The target was lysozyme from Roseateles aquatilis.

Target sequence: MTESPDPDVAERNVAAFLMMIRTAEGTAGPNGYRTMFGGRLFDSYADHPRQAKQFTNGAGQRLWTSAAGAYQFMAVSPIPGGSTRVNTWDRLQSKLGLPDFSPESQDAAAVELIREAGALGDVRAGRFDEAVAKVKSIWASMPGAGYAQPEKRLESLRLAFLNAGGSLA

Starting minibinder: MRLTPEQREAVLNVLRDLRERAGDEKRPEIDRLIERLENGEDDDDLFRRIRKVFKAFGAEAEGSFKFINAQDIIEELLNAR

The two are predicted to dock like this:
Amino acid sequence: MTESPDPDVAERNVAAFLMMIRTAEGTAGPNGYRTMFGGRLFDSYADHPRQAKQFTNGAGQRLWTSAAGAYQFMAVSPIPGGSTRVNTWDRLQSKLGLPDFSPESQDAAAVELIREAGALGDVRAGRFDEAVAKVKSIWASMPGAGYAQPEKRLESLRLAFLNAGGSLA
Amino acid sequence: MRLTPEQREAVLNVLRDLRERAGDEKRPEIDRLIERLENGEDDDDLFRRIRKVFKAFGAEAEGSFKFINAQDIIEELLNAR
Repeated sequence: MTESPDPDVAERNVAAFLMMIRTAEGTAGPNGYRTMFGGRLFDSYADHPRQAKQFTNGAGQRLWTSAAGAYQFMAVSPIPGGSTRVNTWDRLQSKLGLPDFSPESQDAAAVELIREAGALGDVRAGRFDEAVAKVKSIWASMPGAGYAQPEKRLESLRLAFLNAGGSLA
Repeated sequence: MRLTPEQREAVLNVLRDLRERAGDEKRPEIDRLIERLENGEDDDDLFRRIRKVFKAFGAEAEGSFKFINAQDIIEELLNAR
């Protein structure tokens, strides 16, 4: 059985875990919440920018992405002949009743992904390694089979969590 | 300057990730590229070397949008010439 953490510690741990994710995704800087694919910035938080860009993946396929913001959420966006299909933002926005794409709304959506993965309790309690293991399918920069030294990657992310004010269990 | 601050950080973030994925043989070249980017370089020689590193990790980085995004940034800069 694990004891419930101090509410202030739990809140700091959530914020620190989000900052760790942003650091890993390259969106920790002051414009990170306005990031679009291609290193561009959008101007308004009124909605997800819904601007799709075509790219070629490693398998040579031409695909479209609408990824935007600090956590690189994708939303249904217009393209020639239709729209993109990935709707993660739209789903979370509807589920949580989010009014916009502000930093606060983006954070809330990211926390909901963590909760859906079963990791929010681990984050709040400072069980960092367990939390990372549960969310690694959501953000590909988490430790996994693709790293030559996954323990070193995990140590690097743990330092980012600690530097952002997180407390380990 | 050809890279915006946001693009430079996106490419750096990916190189740091690839450094952690790399074995001992590939890591020194990645470290050199990181240093050049941190020092503000953005010439075609640097971009071509970064592209070469990205191609070497293509299968390993496949399915991650941040890696594909960084590749796209570099390709667009090289193709804009």

All structures and binding effects described here were inferred by computation, and none was measured.

The first mutant, N13M/I73V/E76G, was predicted to be deleterious compared with the starting design, which remained the reference (the best design so far). Binder Asn13 had hydrogen-bonded to the target backbone at Thr23 and Ala24, which a methionine side chain could not do. The other swaps shortened a side chain resting on target Gly38 and removed the acid paired with target Lys53. The mutant could not be placed reliably, so its own contacts were unknown.

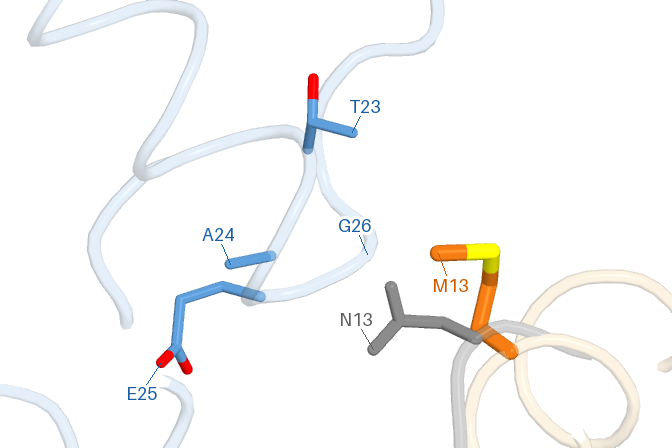
N13M, with the old side chain in gray, the new one in orange, and target Thr23, Ala24, Glu25 and Gly26 in blue. Only one of the repeated predictions is pictured each time, with dashes for its possible hydrogen bonds; the text goes by what most predictions agree on, which may be fewer bonds.

With E6R/R21F, the modelled interaction got much weaker. In the binder's first helix, Glu6 had hydrogen-bonded to target Asn31, and Arg21 to target Tyr147. Reversing one charge and replacing the other with a nonpolar ring may have broken both links, though there was no dependable pose to check.

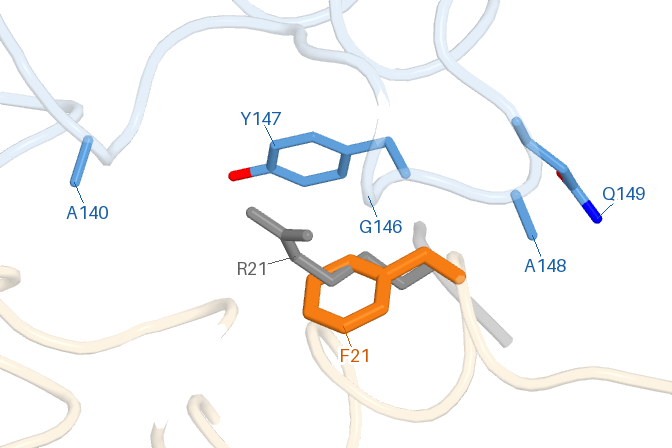
R21F beside target Ala140, Gly146, Tyr147 and Ala148.

E62F/N69H was predicted to be deleterious. Binder Glu62 had touched target Gly58, while binder Asn69 lay against target Phe37 and hydrogen-bonded to the Gly38 backbone. A histidine ring might have fitted poorly so near the target's main chain, but the mutant's placement was uncertain and either swap could have been responsible.

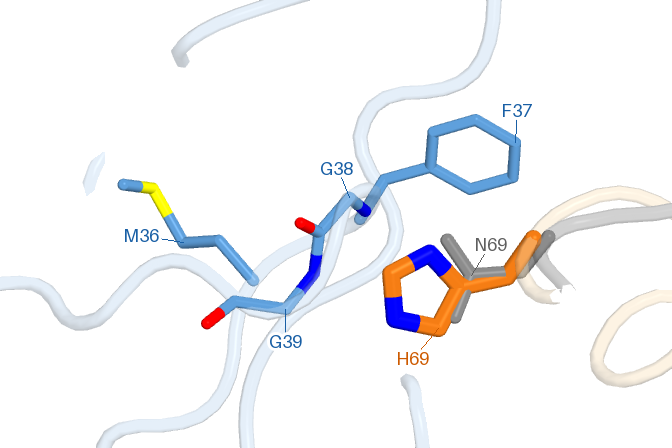
N69H overlaid on the reference pose, with target Phe37, Gly38 and Gly39.

D17S/E76R made the modelled interaction weaker and gave no trustworthy complex. Serine may have been too short to keep the hydrogen bond from binder Asp17 to target Tyr147. At binder position 76, arginine put a positive charge where glutamate had formed a salt bridge with target Lys53.

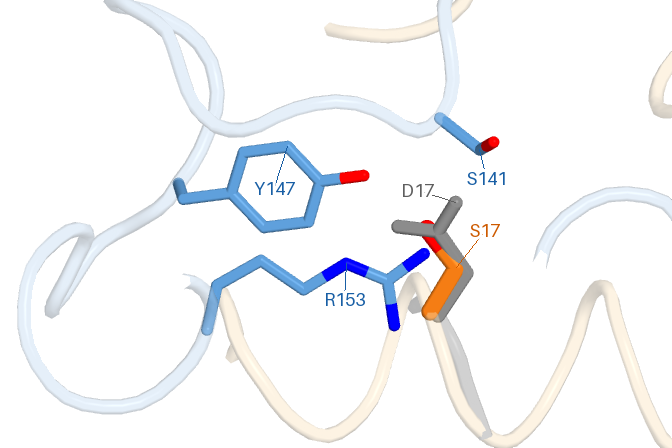
D17S overlaid on the reference pose, near target Ser141, Tyr147 and Arg153.

E62T/N69S was predicted to be beneficial and became the reference. Binder Ser69 kept both the contact with target Phe37 and the hydrogen bond to the Gly38 backbone, using a smaller side chain. Its neighbour Ile68 now reached target Phe37 too, suggesting a closer fit of the binder's fourth helix. Binder Thr62 lost the contact with target Gly58 and found no consistent partner. Neither swap was tried alone, so the credit belonged to the pair.

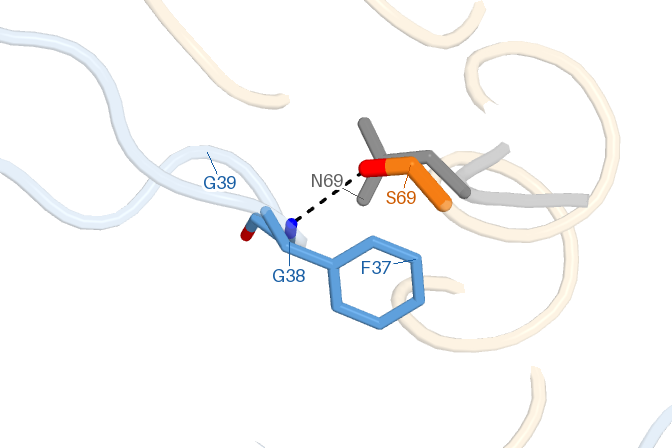
N69S against target Phe37, Gly38 and Gly39.

On that background, R21Y/A59K was predicted to be strongly deleterious, leaving the binding geometry unresolved. In the reference, binder Arg21 lay along target Gly146 and Tyr147 and hydrogen-bonded to Tyr147 and the Ala140 backbone, while its own backbone bonded to that of target Ala148. Binder Ala59 had no lasting contact, so disruption of the arginine's network seemed the likelier cause.

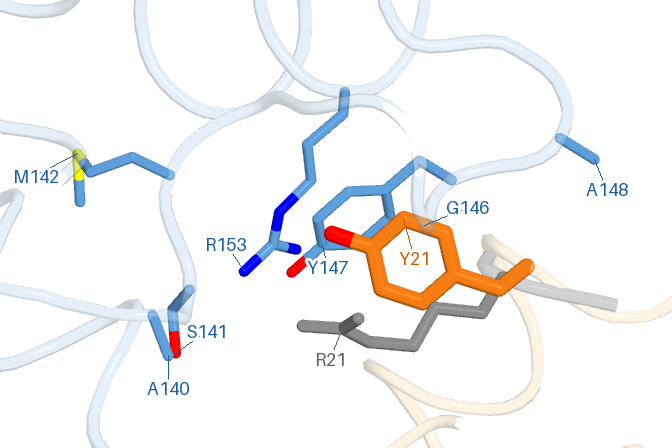
R21Y superimposed on the reference pose, among target Ala140, Gly146, Tyr147 and Ala148.

The modelled interaction also got much weaker with R21K/F65V. Lysine kept the charge but lacked arginine's flat, branched hydrogen-bonding group. Valine offered far less surface than binder Phe65, which had nestled among target Phe37, Ala67, Gln72 and Met74. Either loss could have mattered, and no reliable pose was available to distinguish them.

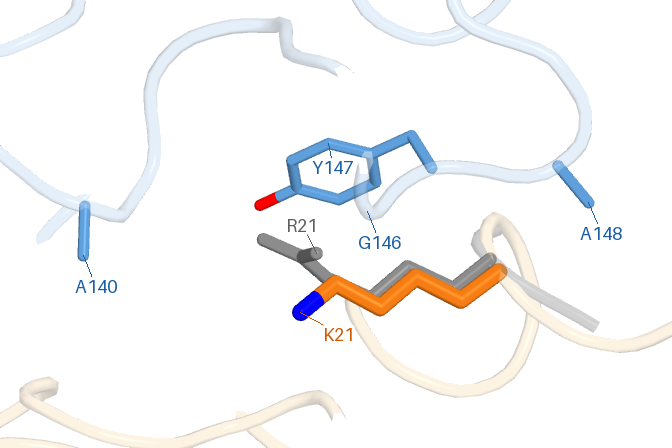
R21K with target Ala140, Gly146, Tyr147 and Ala148.

K66A/S69M/E76D was predicted to be highly deleterious, and its contacts could not be assigned. Although close to the like-charged target Arg153, binder Lys66 had touched target Glu25 and hydrogen-bonded to Ser141 and the Ala24 backbone. Alanine could supply neither bond. Methionine also replaced the small hydroxyl-bearing side chain beside target Gly38, and aspartate shortened the reach toward target Lys53.

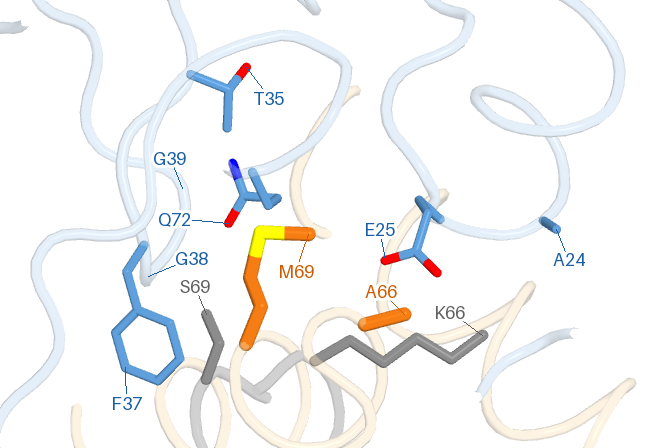
S69M and K66A, with target Ala24, Glu25, Phe37 and Gly38.

For E20V/K66Y, the modelled interaction became far weaker, with no settled pose. Binder Glu20 had leaned on target Tyr147 and formed a salt bridge with target Arg153, a pairing unavailable to valine. Tyrosine at binder position 66 removed a possible repulsion from that arginine, but probably also gave up the lysine's hydrogen bonds.

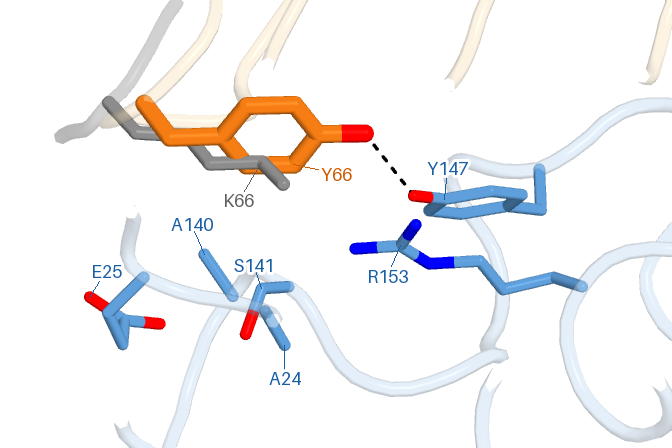
K66Y near target Ala24, Glu25, Ser141 and Arg153.

The double tyrosine mutant D17Y/R21Y was predicted to be strongly deleterious. Binder Asp17 had hydrogen-bonded to target Ser141 and Tyr147 and paired with target Arg153, while binder Arg21 engaged Tyr147 from one helical turn away. Two bulky rings presumably could not reproduce this polar arrangement, although their actual placement was uncertain.

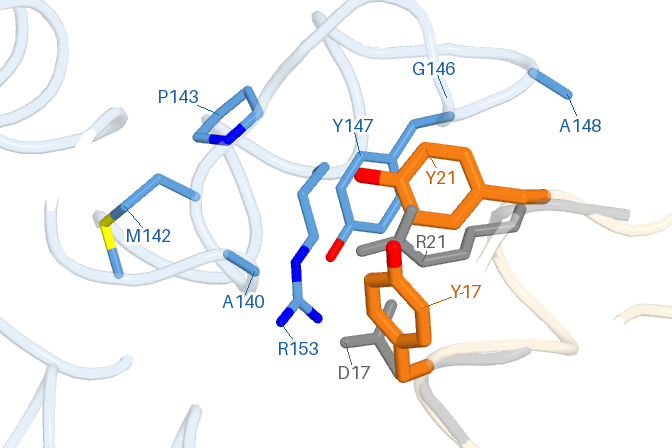
R21Y and D17Y overlaid on the reference pose, with target Ala140, Tyr147 and Arg153.

With I68N/D72F, the modelled interaction got stronger, and both swaps were carried forward. Binder Asn68 retained the isoleucine's contacts with target Phe37 and Phe55 and added Asn57. Binder Phe72 lay against target Phe37 and Lys53, whereas the aspartate had touched the former and formed a salt bridge with the latter. Binder Glu76 lost its bridge to that lysine as well. Exposed salt bridges often contribute little because water competes for the charges, so aromatic packing plausibly outweighed them, though Asn68 may also have helped.

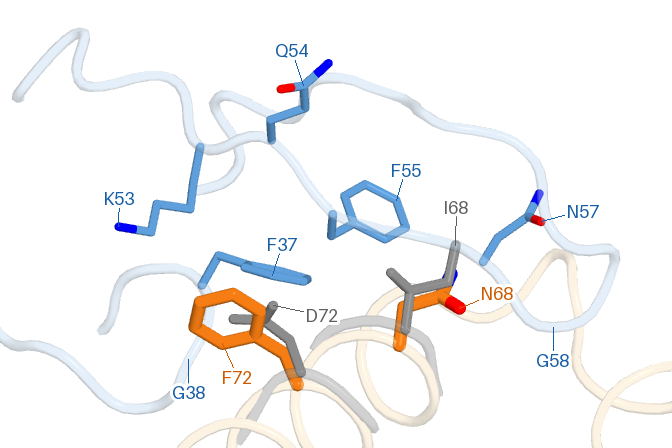
D72F and I68N facing target Phe37, Lys53, Phe55 and Asn57.

Against this new reference, D17E/N68I/S69Q was predicted to be highly deleterious, and no convincing complex emerged. It lengthened the acid engaging target Tyr147 and Arg153, removed the asparagine touching target Asn57, and enlarged the residue beside target Gly38. Keeping the charge at binder position 17 and the polarity at 69 may not have been enough if length also mattered.

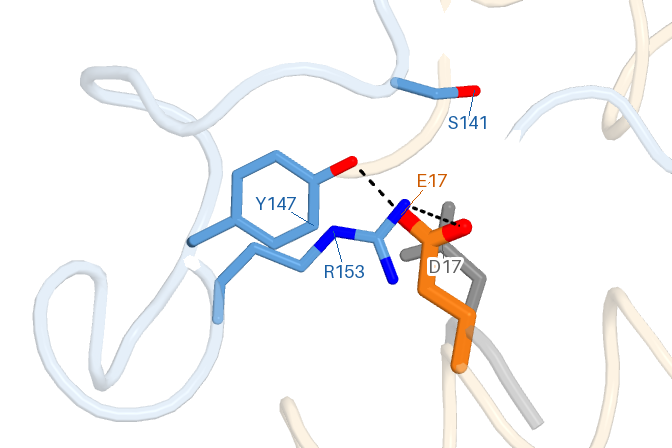
D17E alongside target Ser141, Tyr147 and Arg153.

N13M/N68M made the modelled interaction much weaker. Binder Met13 still touched target Gly26 but lost the hydrogen bond to the Thr23 backbone. Binder Met68 stayed against target Phe37 and Phe55 but no longer reached Asn57. Both mutants containing N13M had fared poorly, which suggested a role for the amide without isolating it.

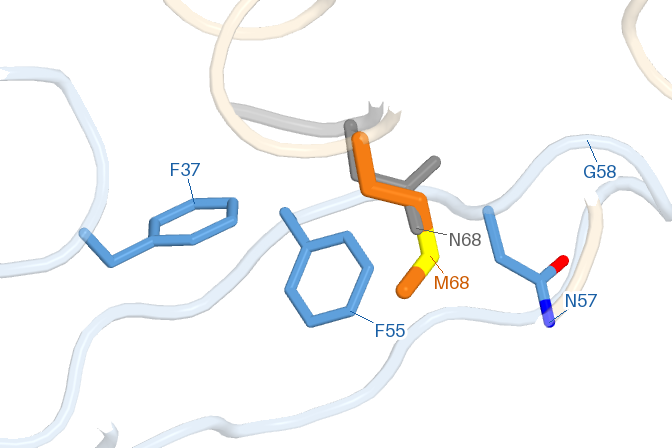
N68M next to target Phe37, Phe55 and Asn57.

A strongly deleterious effect was predicted for D17Q/S69K, which lacked a well-defined pose. Glutamine removed the charge that had paired binder Asp17 with target Arg153. Lysine put a long, charged chain where binder Ser69 had fitted against target Phe37 and Gly38, possibly crowding that spot.

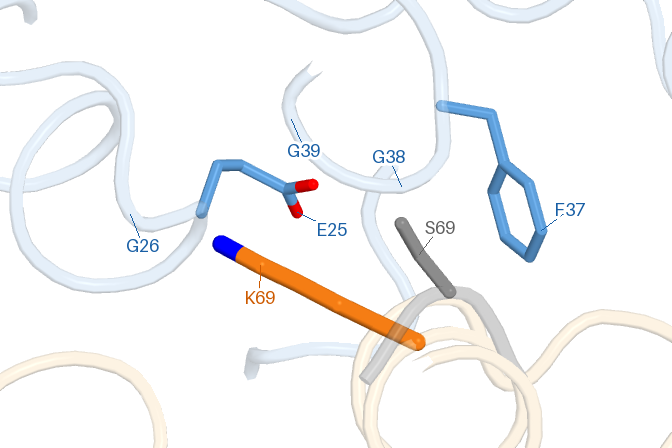
S69K with target Glu25, Phe37, Gly38 and Gly39.

A59K/E60R/F65R was predicted to be beneficial and became the reference. Binder Phe65 had contacted target Phe37, Ala67 and Gln72. The arginine instead lay against target Met74 and hydrogen-bonded to the Ile138 backbone, a suitable role for a long hydrogen-bond donor. Binder position 59 still only grazed target Gly58, and position 60 still had no stable partner. Elsewhere, binder Glu20 gained a main-chain hydrogen bond with target Ala148, and binder Thr62 took over from Asn68 in touching target Asn57. F65R offered the most direct explanation, but the added positive charge of the other swaps could have contributed.

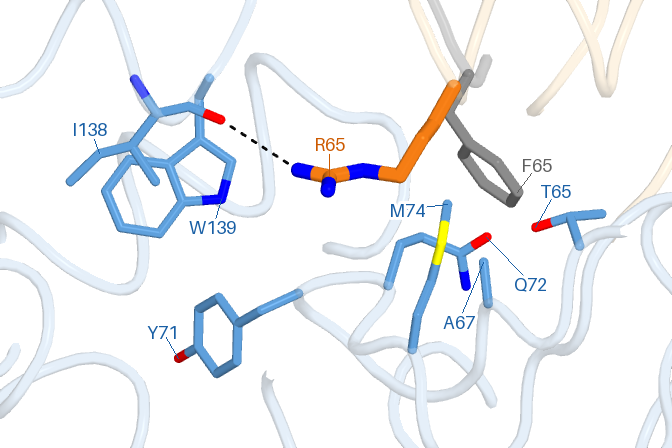
F65R among target Ala67, Gln72, Met74 and Ile138.

That mutant was the best overall, carrying A59K, E60R, E62T, F65R, I68N, N69S and D72F. Its interface was confidently predicted, and its modelled interaction was much stronger than that of the starting design.

Final sequence: MRLTPEQREAVLNVLRDLRERAGDEKRPEIDRLIERLENGEDDDDLFRRIRKVFKAFGKRATGSRKFNSAQFIIEELLNAR

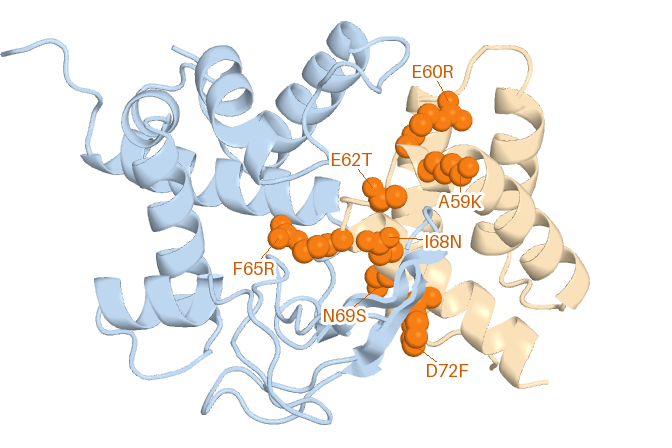
The whole final complex, with the target in pale blue, the binder in pale orange, and side chains that differ from the start as orange spheres.

Since every mutant combined swaps, the preferences at single positions remained inferences. On the binder's first helix, the predictions favored keeping the original polar side chains: Glu6 for target Asn31, Asn13 for the target backbone at Thr23 and Ala24, and Asp17, Glu20 and Arg21 around target Tyr147. Binder Gln7 also bonded to the target's Gly38 backbone but was never varied.

On the binder's fourth helix, they favored long hydrogen-bond donors, with Arg65 reaching target Ile138 and Lys66 reaching target Ala24 and Ser141. Around target Phe37, Gly38 and Phe55, they favored an amide at binder position 68, a small serine at 69 and an aromatic ring at 72, while the salt bridges to target Lys53 appeared dispensable. The predictions argued against methionine at binder position 13, large residues at 69, and replacing Asp17, Arg21 or Lys66. Even the mutants carrying the conservative swaps D17E and R21K had much weaker modelled interactions.